Editing a nanobody against an FmdB zinc ribbon protein

The target is the regulatory protein FmdB zinc ribbon domain-containing protein from a Pseudobdellovibrionaceae bacterium.

Target sequence: MPVVGKSFYAFCKKCDTDRYHTVLALPTDTSAKLQCEVCKAKSTWKKAAPKKATASGPRGAAAKAKANAAAARSAAHTAEFENLAKSLESTPEKAYSMKVAFEKDTKLKHPTFGLGYIRAVQPDKIEVVFQDEVRNLVHNRR

Starting nanobody, numbered sequentially along the chain: QVQLVESGGGLVQVGGSLRLSCVVSGSISDIESIGWYRQAPGKRREMVADIWIDDEYIYAGSVKGRFTISRDNAKKTSYLQMNNVKPEDTGVYYCRLYNGKDYWGQGTQVTVSS

Predicted complex (target, then binder):
């Protein structure tokens, strides 16, 4: 069973992949409220009872369409990362820290995620394109 | 002076479990994250798990679903629970603390045997 306040590995519908979730609550003995640690989407997880063999159905077409969409998103991300790397090649990098103010169209070195490119800036958050994915990070914290 | 001291390493069988601890002593301010890294012989140090102060938990893909990072602020201690260990988990495990600068422990050896 998931534990409130701890990470729990489960499928994230919005990310369309398995992600760690923060367990927000346990409304029943067999369910949990989760929040994805990547996209922050909230969901309900239910403990599955043992089941007889899973019925077959038209899942093949849906699964194929889902896989094709995921591959397209991954290719677009890779292309974006490579384009930013090329266009910002000569830009100095800054070490990431939550207290540093960052600017759009610059690059940073994250202690965990490595080299990233800042695509958007808000007063308290930056959108950073890393090799593996886009992340929203805290910046300019007082 | 800040010191990070790891403990709990040792020999563990494939599929087994081990819990690492990291005790932080001394005064340090503006902590942004606490994490665990590992280094196998001849390889680069790699991130295993990381907790950022805004409650973001990050795991390397190779350990997701098997390892769990946690902390006990009262004891100034972070933990790495290692379940279902595999031979590729063998290496020296380092505690890391980040506040704009890196602070590292001396490391604790984990050896996974068949």
């Amino acid at each position: 069973m998931p534990v409130v306040g701890k990470s729990f590995y489960a499928f994230c519908k919005k990310c369309d992949t398995d992600r760690y979730h923060t367990v927000l609550a346990l409304p029943t003995d067999t369910s949990a409220k989760l929040q994805c640690e990547v996209c922050k989407a909230k969901s309900t997880w239910k403990k599955a009872a043992p089941k007889k063999a899973t019925a077959s159905g038209p899942r093949g077409a849906a699964a194929k369409a889902k896989a094709n969409a995921a591959a397209a998103r991954s290719a677009a991300h890779t292309a974006e990362f490579e384009n930013l790397a090329k266009s910002l090649e000569s830009t100095p990098e800054k070490a990431y820290s939550m207290k540093v103010a960052f600017e759009k169209d610059t690059k940073l070195k994250h202690p965990t995620f490595g080299l990233g490119y800042i695509r958007a800036v808000q007063p308290d958050k930056i959108e950073v394109v890393f090799q593996d994915e886009v992340r929203n990070l805290v910046h300019n914290r007082r | 002076q800040v010191q990070l001291v790891e403990s709990g390493g040792g020999l563990v069988q494939v599929g087994g479990s081990l819990r690492l601890s990291c005790v932080v002593s001394g005064s340090i301010s503006d902590i942004e994250s606490i994490g665990w890294y590992r280094q196998a012989p001849g390889k680069r140090r790699e991130m295993v798990a990381d907790i950022w102060i805004d409650d973001e938990y990050i795991y390397a893909g190779s350990v997701k679903g098997r390892f769990t990072i946690s902390r006990d602020n009262a004891k100034k201690t972070s933990y790495l629970q290692m379940n279902n260990v595999k031979p590729e988990d063998t290496g020296v495990y380092y505690c890391r603390l980040y506040n704009g600068k890196d602070y590292w422990g001396q490391g604790t050896q984990v050896t996974v045997s068949s």

All structures and effects on binding are computed rather than measured.

1. The first mutant changes D to N at position 50, Y to F at position 59 and R to S at position 96. In the starting binder, D50 hydrogen-bonds to target T112, Y59 has no lasting contact, and R96 grazes target P111 and T112. These edits are expected to weaken the complex, so the starting nanobody remains the working design. No reliable pose emerges to show which edit is responsible.

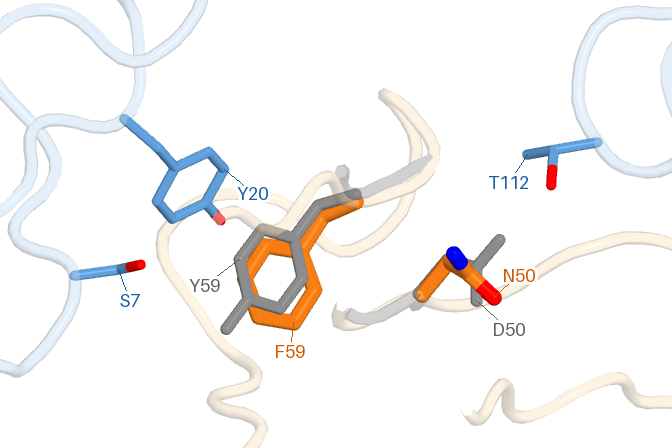
D to N at position 50 and Y to F at position 59, with old side chains gray, new ones orange, and target S7, Y20 and T112 blue. Dashes in these pictures mark polar contacts in a single prediction; the text follows the consensus of the predictions, so the two can differ.

2. This mutant changes E to M at position 32, D to W at position 54 and Y to N at position 57. Binder E32, in CDR1, hydrogen-bonds to target S97 and the M98 backbone. In CDR2, D54 brushes target M98, V138 and R141, while binder Y57 has no regular partner. The mutant is predicted to bind worse and is dropped. Its placement is uncertain, but methionine probably cannot replace glutamate's hydrogen bonds.

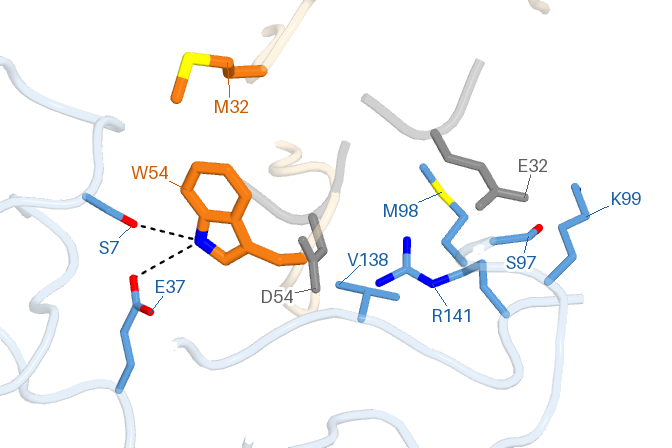
D to W at position 54 and E to M at position 32, with target S97, M98, V138 and R141.

3. The edits are D to L at position 54, Y to I at position 57 and Y to W at position 98. Of the old residues, only Y98 in CDR3 is well engaged, hydrogen-bonding to the target Y96 backbone and resting on target P111. Engineered into the working design, the edits roughly preserve predicted binding and are not kept. Binder W98 retains both contacts, and L54 settles against target M98 and R141 without evident benefit.

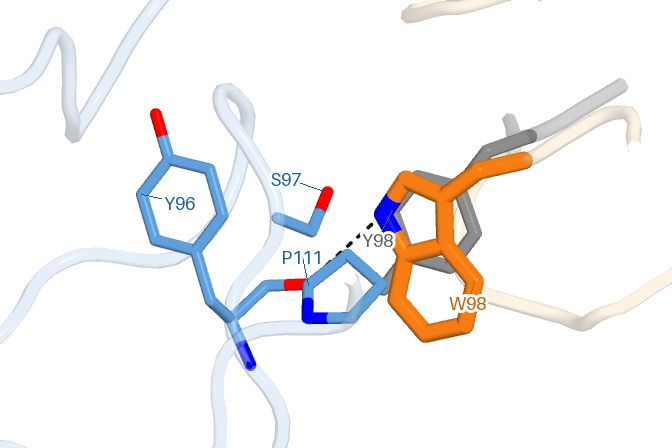
Y to W at position 98, with target Y96, S97 and P111.

4. This mutant combines Y to L at position 57, Y to W at position 59 and Y to F at position 98. Only the last tyrosine consistently touches the target, at Y96 and P111. With these edits, the binder is predicted to hold about as firmly, and the working design stands. Binder F98 loses the hydrogen bond but still covers target P111, suggesting that the ring matters more than the hydroxyl.

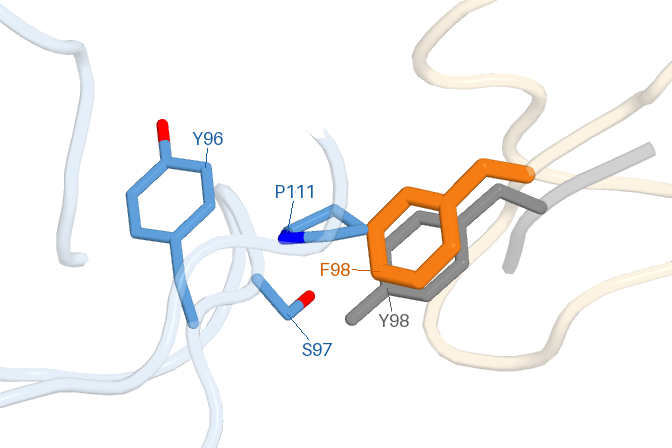
Y to F at position 98, with target Y96, S97 and P111.

5. The edits are I to Y at position 53, E to M at position 56 and Y to F at position 98. In CDR2, I53 leans on target M98 and E56 skims target R135; binder Y98 meets target Y96 and P111. The binding prediction is a large gain, and this mutant becomes the working design. Binder Y53 lies against target M98 and V138, hydrogen-bonding to target Y96 and the V138 backbone. Binder M56 reaches target Y9, and F98 stays on target P111. Elsewhere, binder D54 gains a salt bridge to target R141, while W52 leaves target M98. The added hydrogen bonds and nonpolar contact plausibly explain the gain, though no edit is isolated.

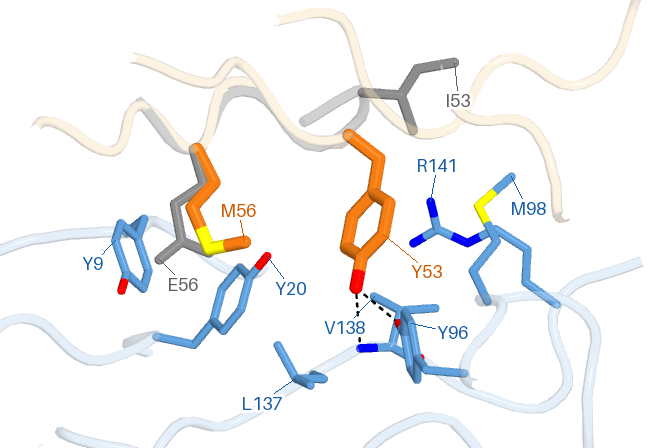
I to Y at position 53 and E to M at position 56, with target Y9, Y96, M98 and V138.

6. This mutant changes E to L at position 32, I to Y at position 58 and F to I at position 98. The old residues touch, respectively, target S97 and M98, target F113, and target P111. The edits are expected to weaken the complex greatly and are discarded. Without a dependable pose, the loss of glutamate's hydrogen bonds is only one possible cause.

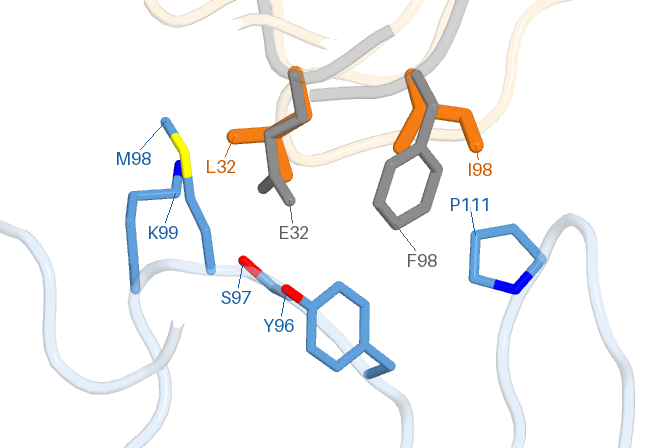
E to L at position 32 and F to I at position 98, with target S97, M98 and P111.

7. The edits are D to E at position 30, M to L at position 56 and F to Y at position 98. Binder D30, in CDR1, forms a salt bridge with target K99, while M56 and F98 touch target Y9 and P111, respectively. This mutant binds worse in the prediction and is set aside. The binder shifts: E30 moves to target M98, L56 meets target F113, and Y98 regains its hydrogen bond. The salt bridges to target K99 and R141 disappear, as does binder M47's contact with target T112, and these losses may outweigh the restored bond.

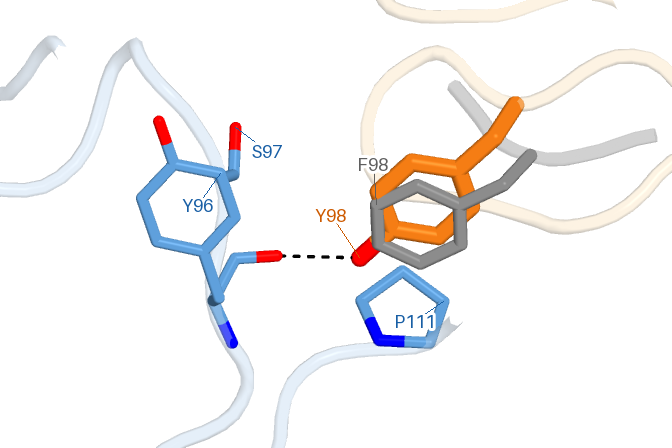
F to Y at position 98, with target Y96, S97 and P111.

8. This mutant changes D to N at position 30, R to N at position 96 and D to G at position 102. Binder D30 pairs with target K99. In CDR3, R96 now contacts target P111 and hydrogen-bonds to target T112, and D102 grazes target P111. Built into the working design, the edits sharply loosen predicted binding and are rejected. No trustworthy pose results; removing these charged groups may cost polar contacts in both loops.

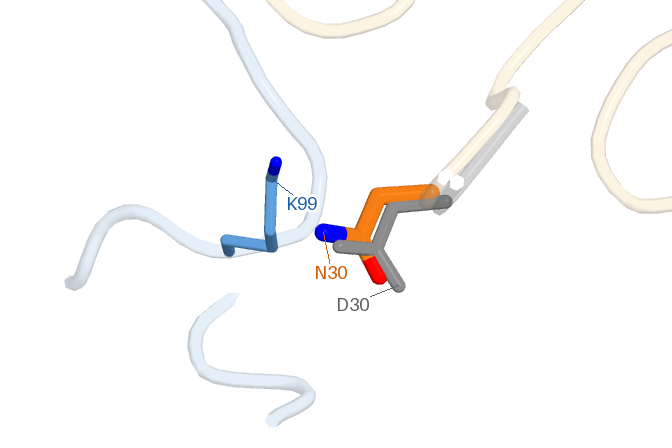
D to N at position 30, with target K99.

9. The single edit is W to I at position 52. This CDR2 tryptophan spreads across target Y96, H110, P111 and T112, hydrogen-bonding to the last. With isoleucine, the binder is predicted to hold far less firmly, so W52 stays. Binder I52 touches only target T112 and F113. Binder D50 gains packing against target T112, but M47 loses it, and D54 loses its salt bridge. A small aliphatic side chain apparently cannot substitute for the indole's broad face and hydrogen-bond donor.

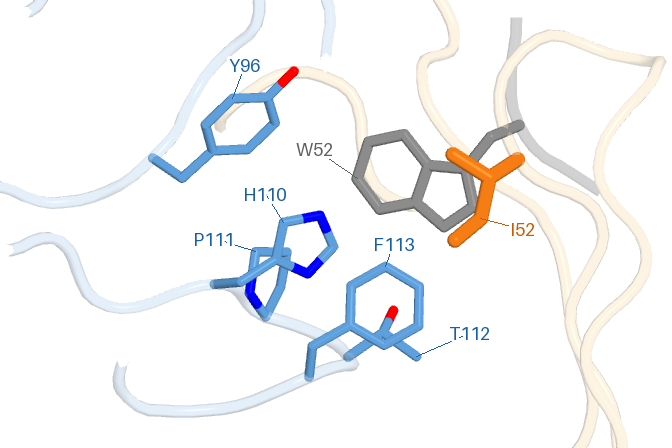
W to I at position 52, with target Y96, H110, P111, T112 and F113.

10. The edits are W to F at position 52, I to M at position 58 and R to M at position 96. Binder W52 and R96 both touch target P111 and hydrogen-bond to target T112, while I58 sits against target F113. The binding prediction is a large loss, and the working design is unchanged. The pose is unresolved, but neither phenylalanine nor methionine has a side-chain donor for target T112, which may contribute.

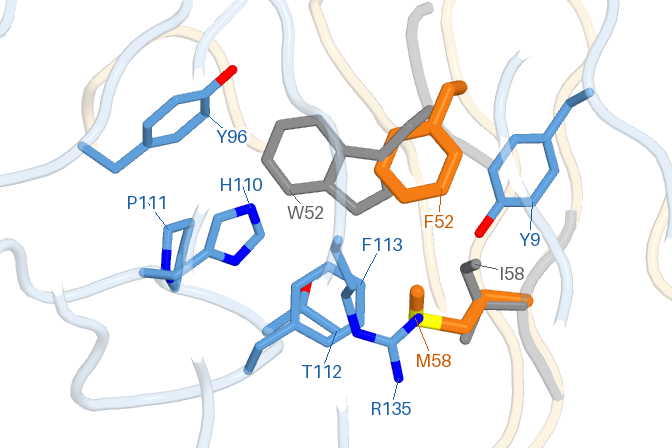
W to F at position 52 and I to M at position 58, with target H110, P111, T112 and F113.

11. This mutant changes E to D at position 32, I to T at position 58 and R to E at position 96. The old residues engage, in order, target S97 and M98, target F113, and target P111 and T112. The edits are expected to weaken the complex severely and are not retained. No credible pose distinguishes among the possible causes: a shorter acid, less nonpolar surface and a reversed charge.

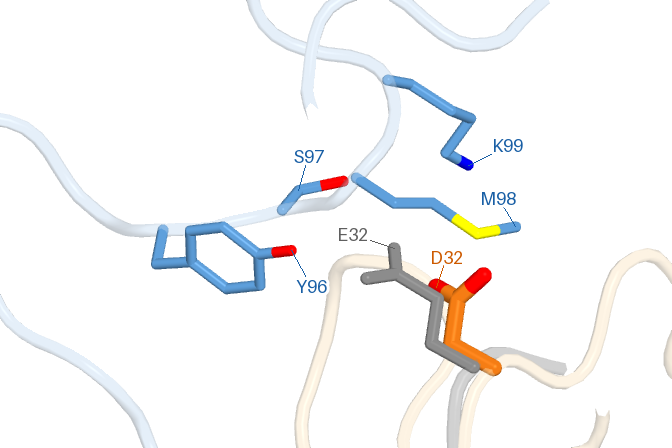
E to D at position 32, with target Y96, S97, M98 and K99.

12. The single edit is D to G at position 54, where the aspartate forms a salt bridge with target R141. This mutant is predicted to bind better and becomes the working design. Binder G54 makes a backbone-to-backbone hydrogen bond with target Y9. Binder Y53 trades its hydrogen bonds to target Y96 and V138 for ones to target R141 and, through its own backbone, target Y20; it also nestles against target S7. Glycine's small size and flexibility probably let CDR2 fit more closely against the target strand.

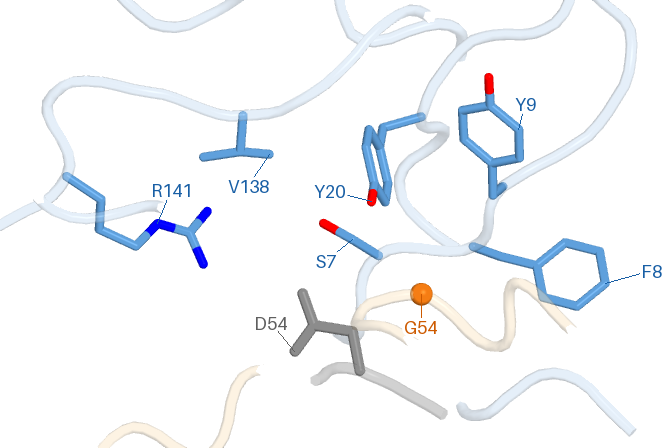
D to G at position 54, with target S7, F8, Y9, Y20 and R141.

13. The edits are Y to R at position 53, G to D at position 54 and D to N at position 55. Binder Y53 contacts target S7, Y20, M98, V138 and R141, while binder G54 and D55 meet target Y9 and F8, respectively. Introduced into the working design, the edits greatly loosen predicted binding and are abandoned. In the altered pose, binder R53 touches only target M98, D54 meets target Y20, M98 and V138, and N55 disengages. Binder W52 and N99 also lose hydrogen bonds to target T112 and K99. Disrupting the fit along the strand seems to unsettle the wider interface.

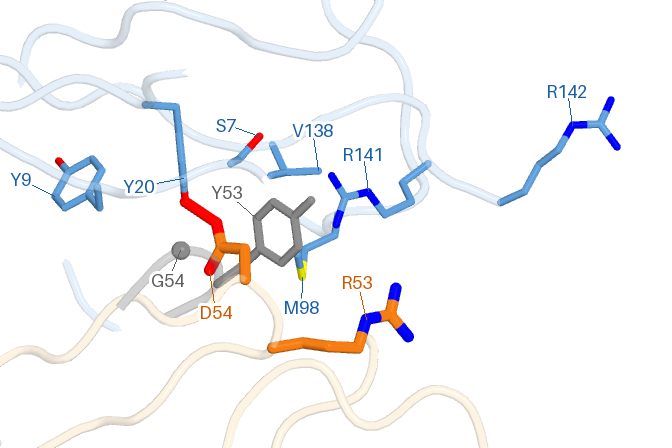
Y to R at position 53 and G to D at position 54, with target S7, Y9, Y20, M98 and R141.

14. The single edit is E to S at position 32, where glutamate lies against target S97 and M98 and hydrogen-bonds to both. With serine, the binder is predicted to hold much less firmly, so E32 stays. The mutant cannot be placed reliably, but serine is probably too short to reach these partners.

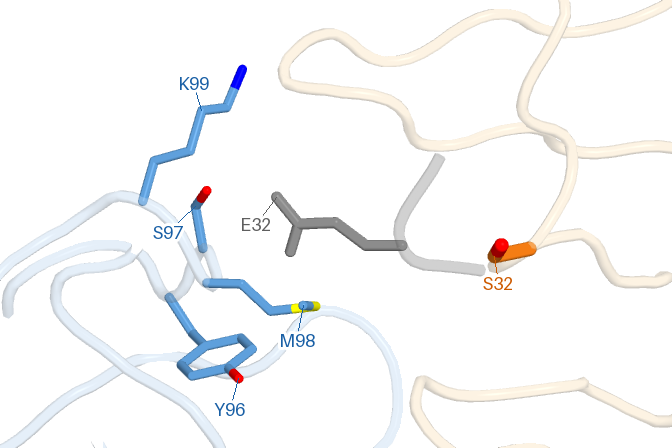
E to S at position 32, with target Y96, S97, M98 and K99.

15. The single edit is G to K at position 100, a CDR3 residue in faint contact with target S97. The binding prediction is a large loss, and glycine is retained. No convincing pose explains it; lysine might crowd the interface, restrict the loop or repel target K99.

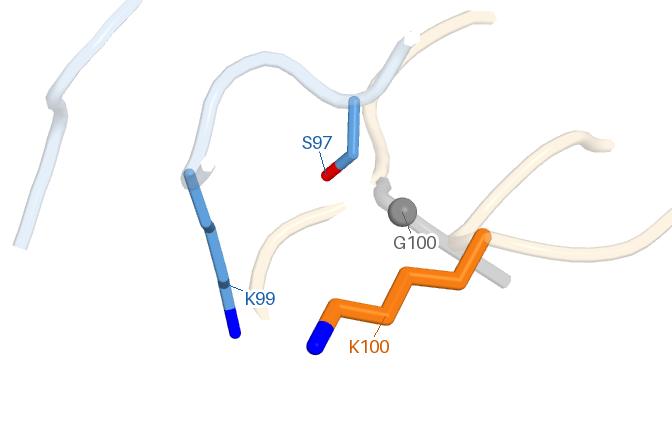
G to K at position 100, with target S97 and K99.

The best design is mutant 12, predicted to bind far better than the start and with a confidently modelled interface. It carries I to Y at position 53, D to G at position 54, E to M at position 56 and Y to F at position 98.

Final sequence: QVQLVESGGGLVQVGGSLRLSCVVSGSISDIESIGWYRQAPGKRREMVADIWYGDMYIYAGSVKGRFTISRDNAKKTSYLQMNNVKPEDTGVYYCRLFNGKDYWGQGTQVTVSS

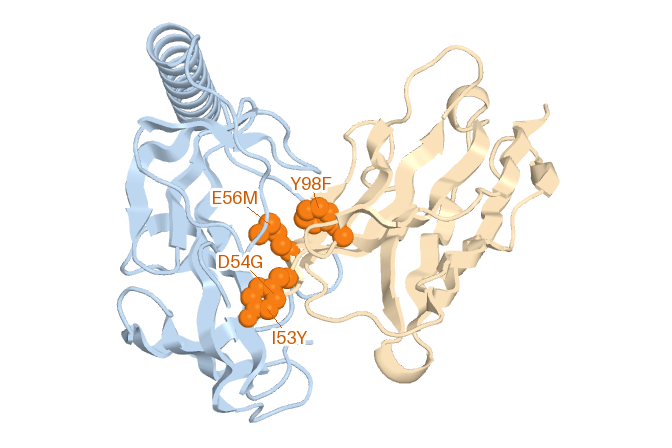
The final complex, with the target pale blue, the binder pale orange and side chains that differ from the start as orange spheres.

The predictions favor a binder centred on CDR2. They prefer tryptophan at position 52 over target H110 to T112, tyrosine at 53 for both packing and hydrogen bonds, and glycine at 54 against the target Y9 backbone. Nonpolar binder M56 and I58 cover target Y9 and F113, while binder D50 hydrogen-bonds to target T112. Outside CDR2, they favor glutamate at position 32, long enough to reach target S97 and M98, and an aromatic ring at 98 over target P111.

Single edits argue against isoleucine at binder position 52, serine at 32 and lysine at 100. Replacing binder D30, D50, I58 or R96 also accompanies weaker predicted binding, but that evidence, like the support for binder Y53, M56 and F98, comes only from combined edits.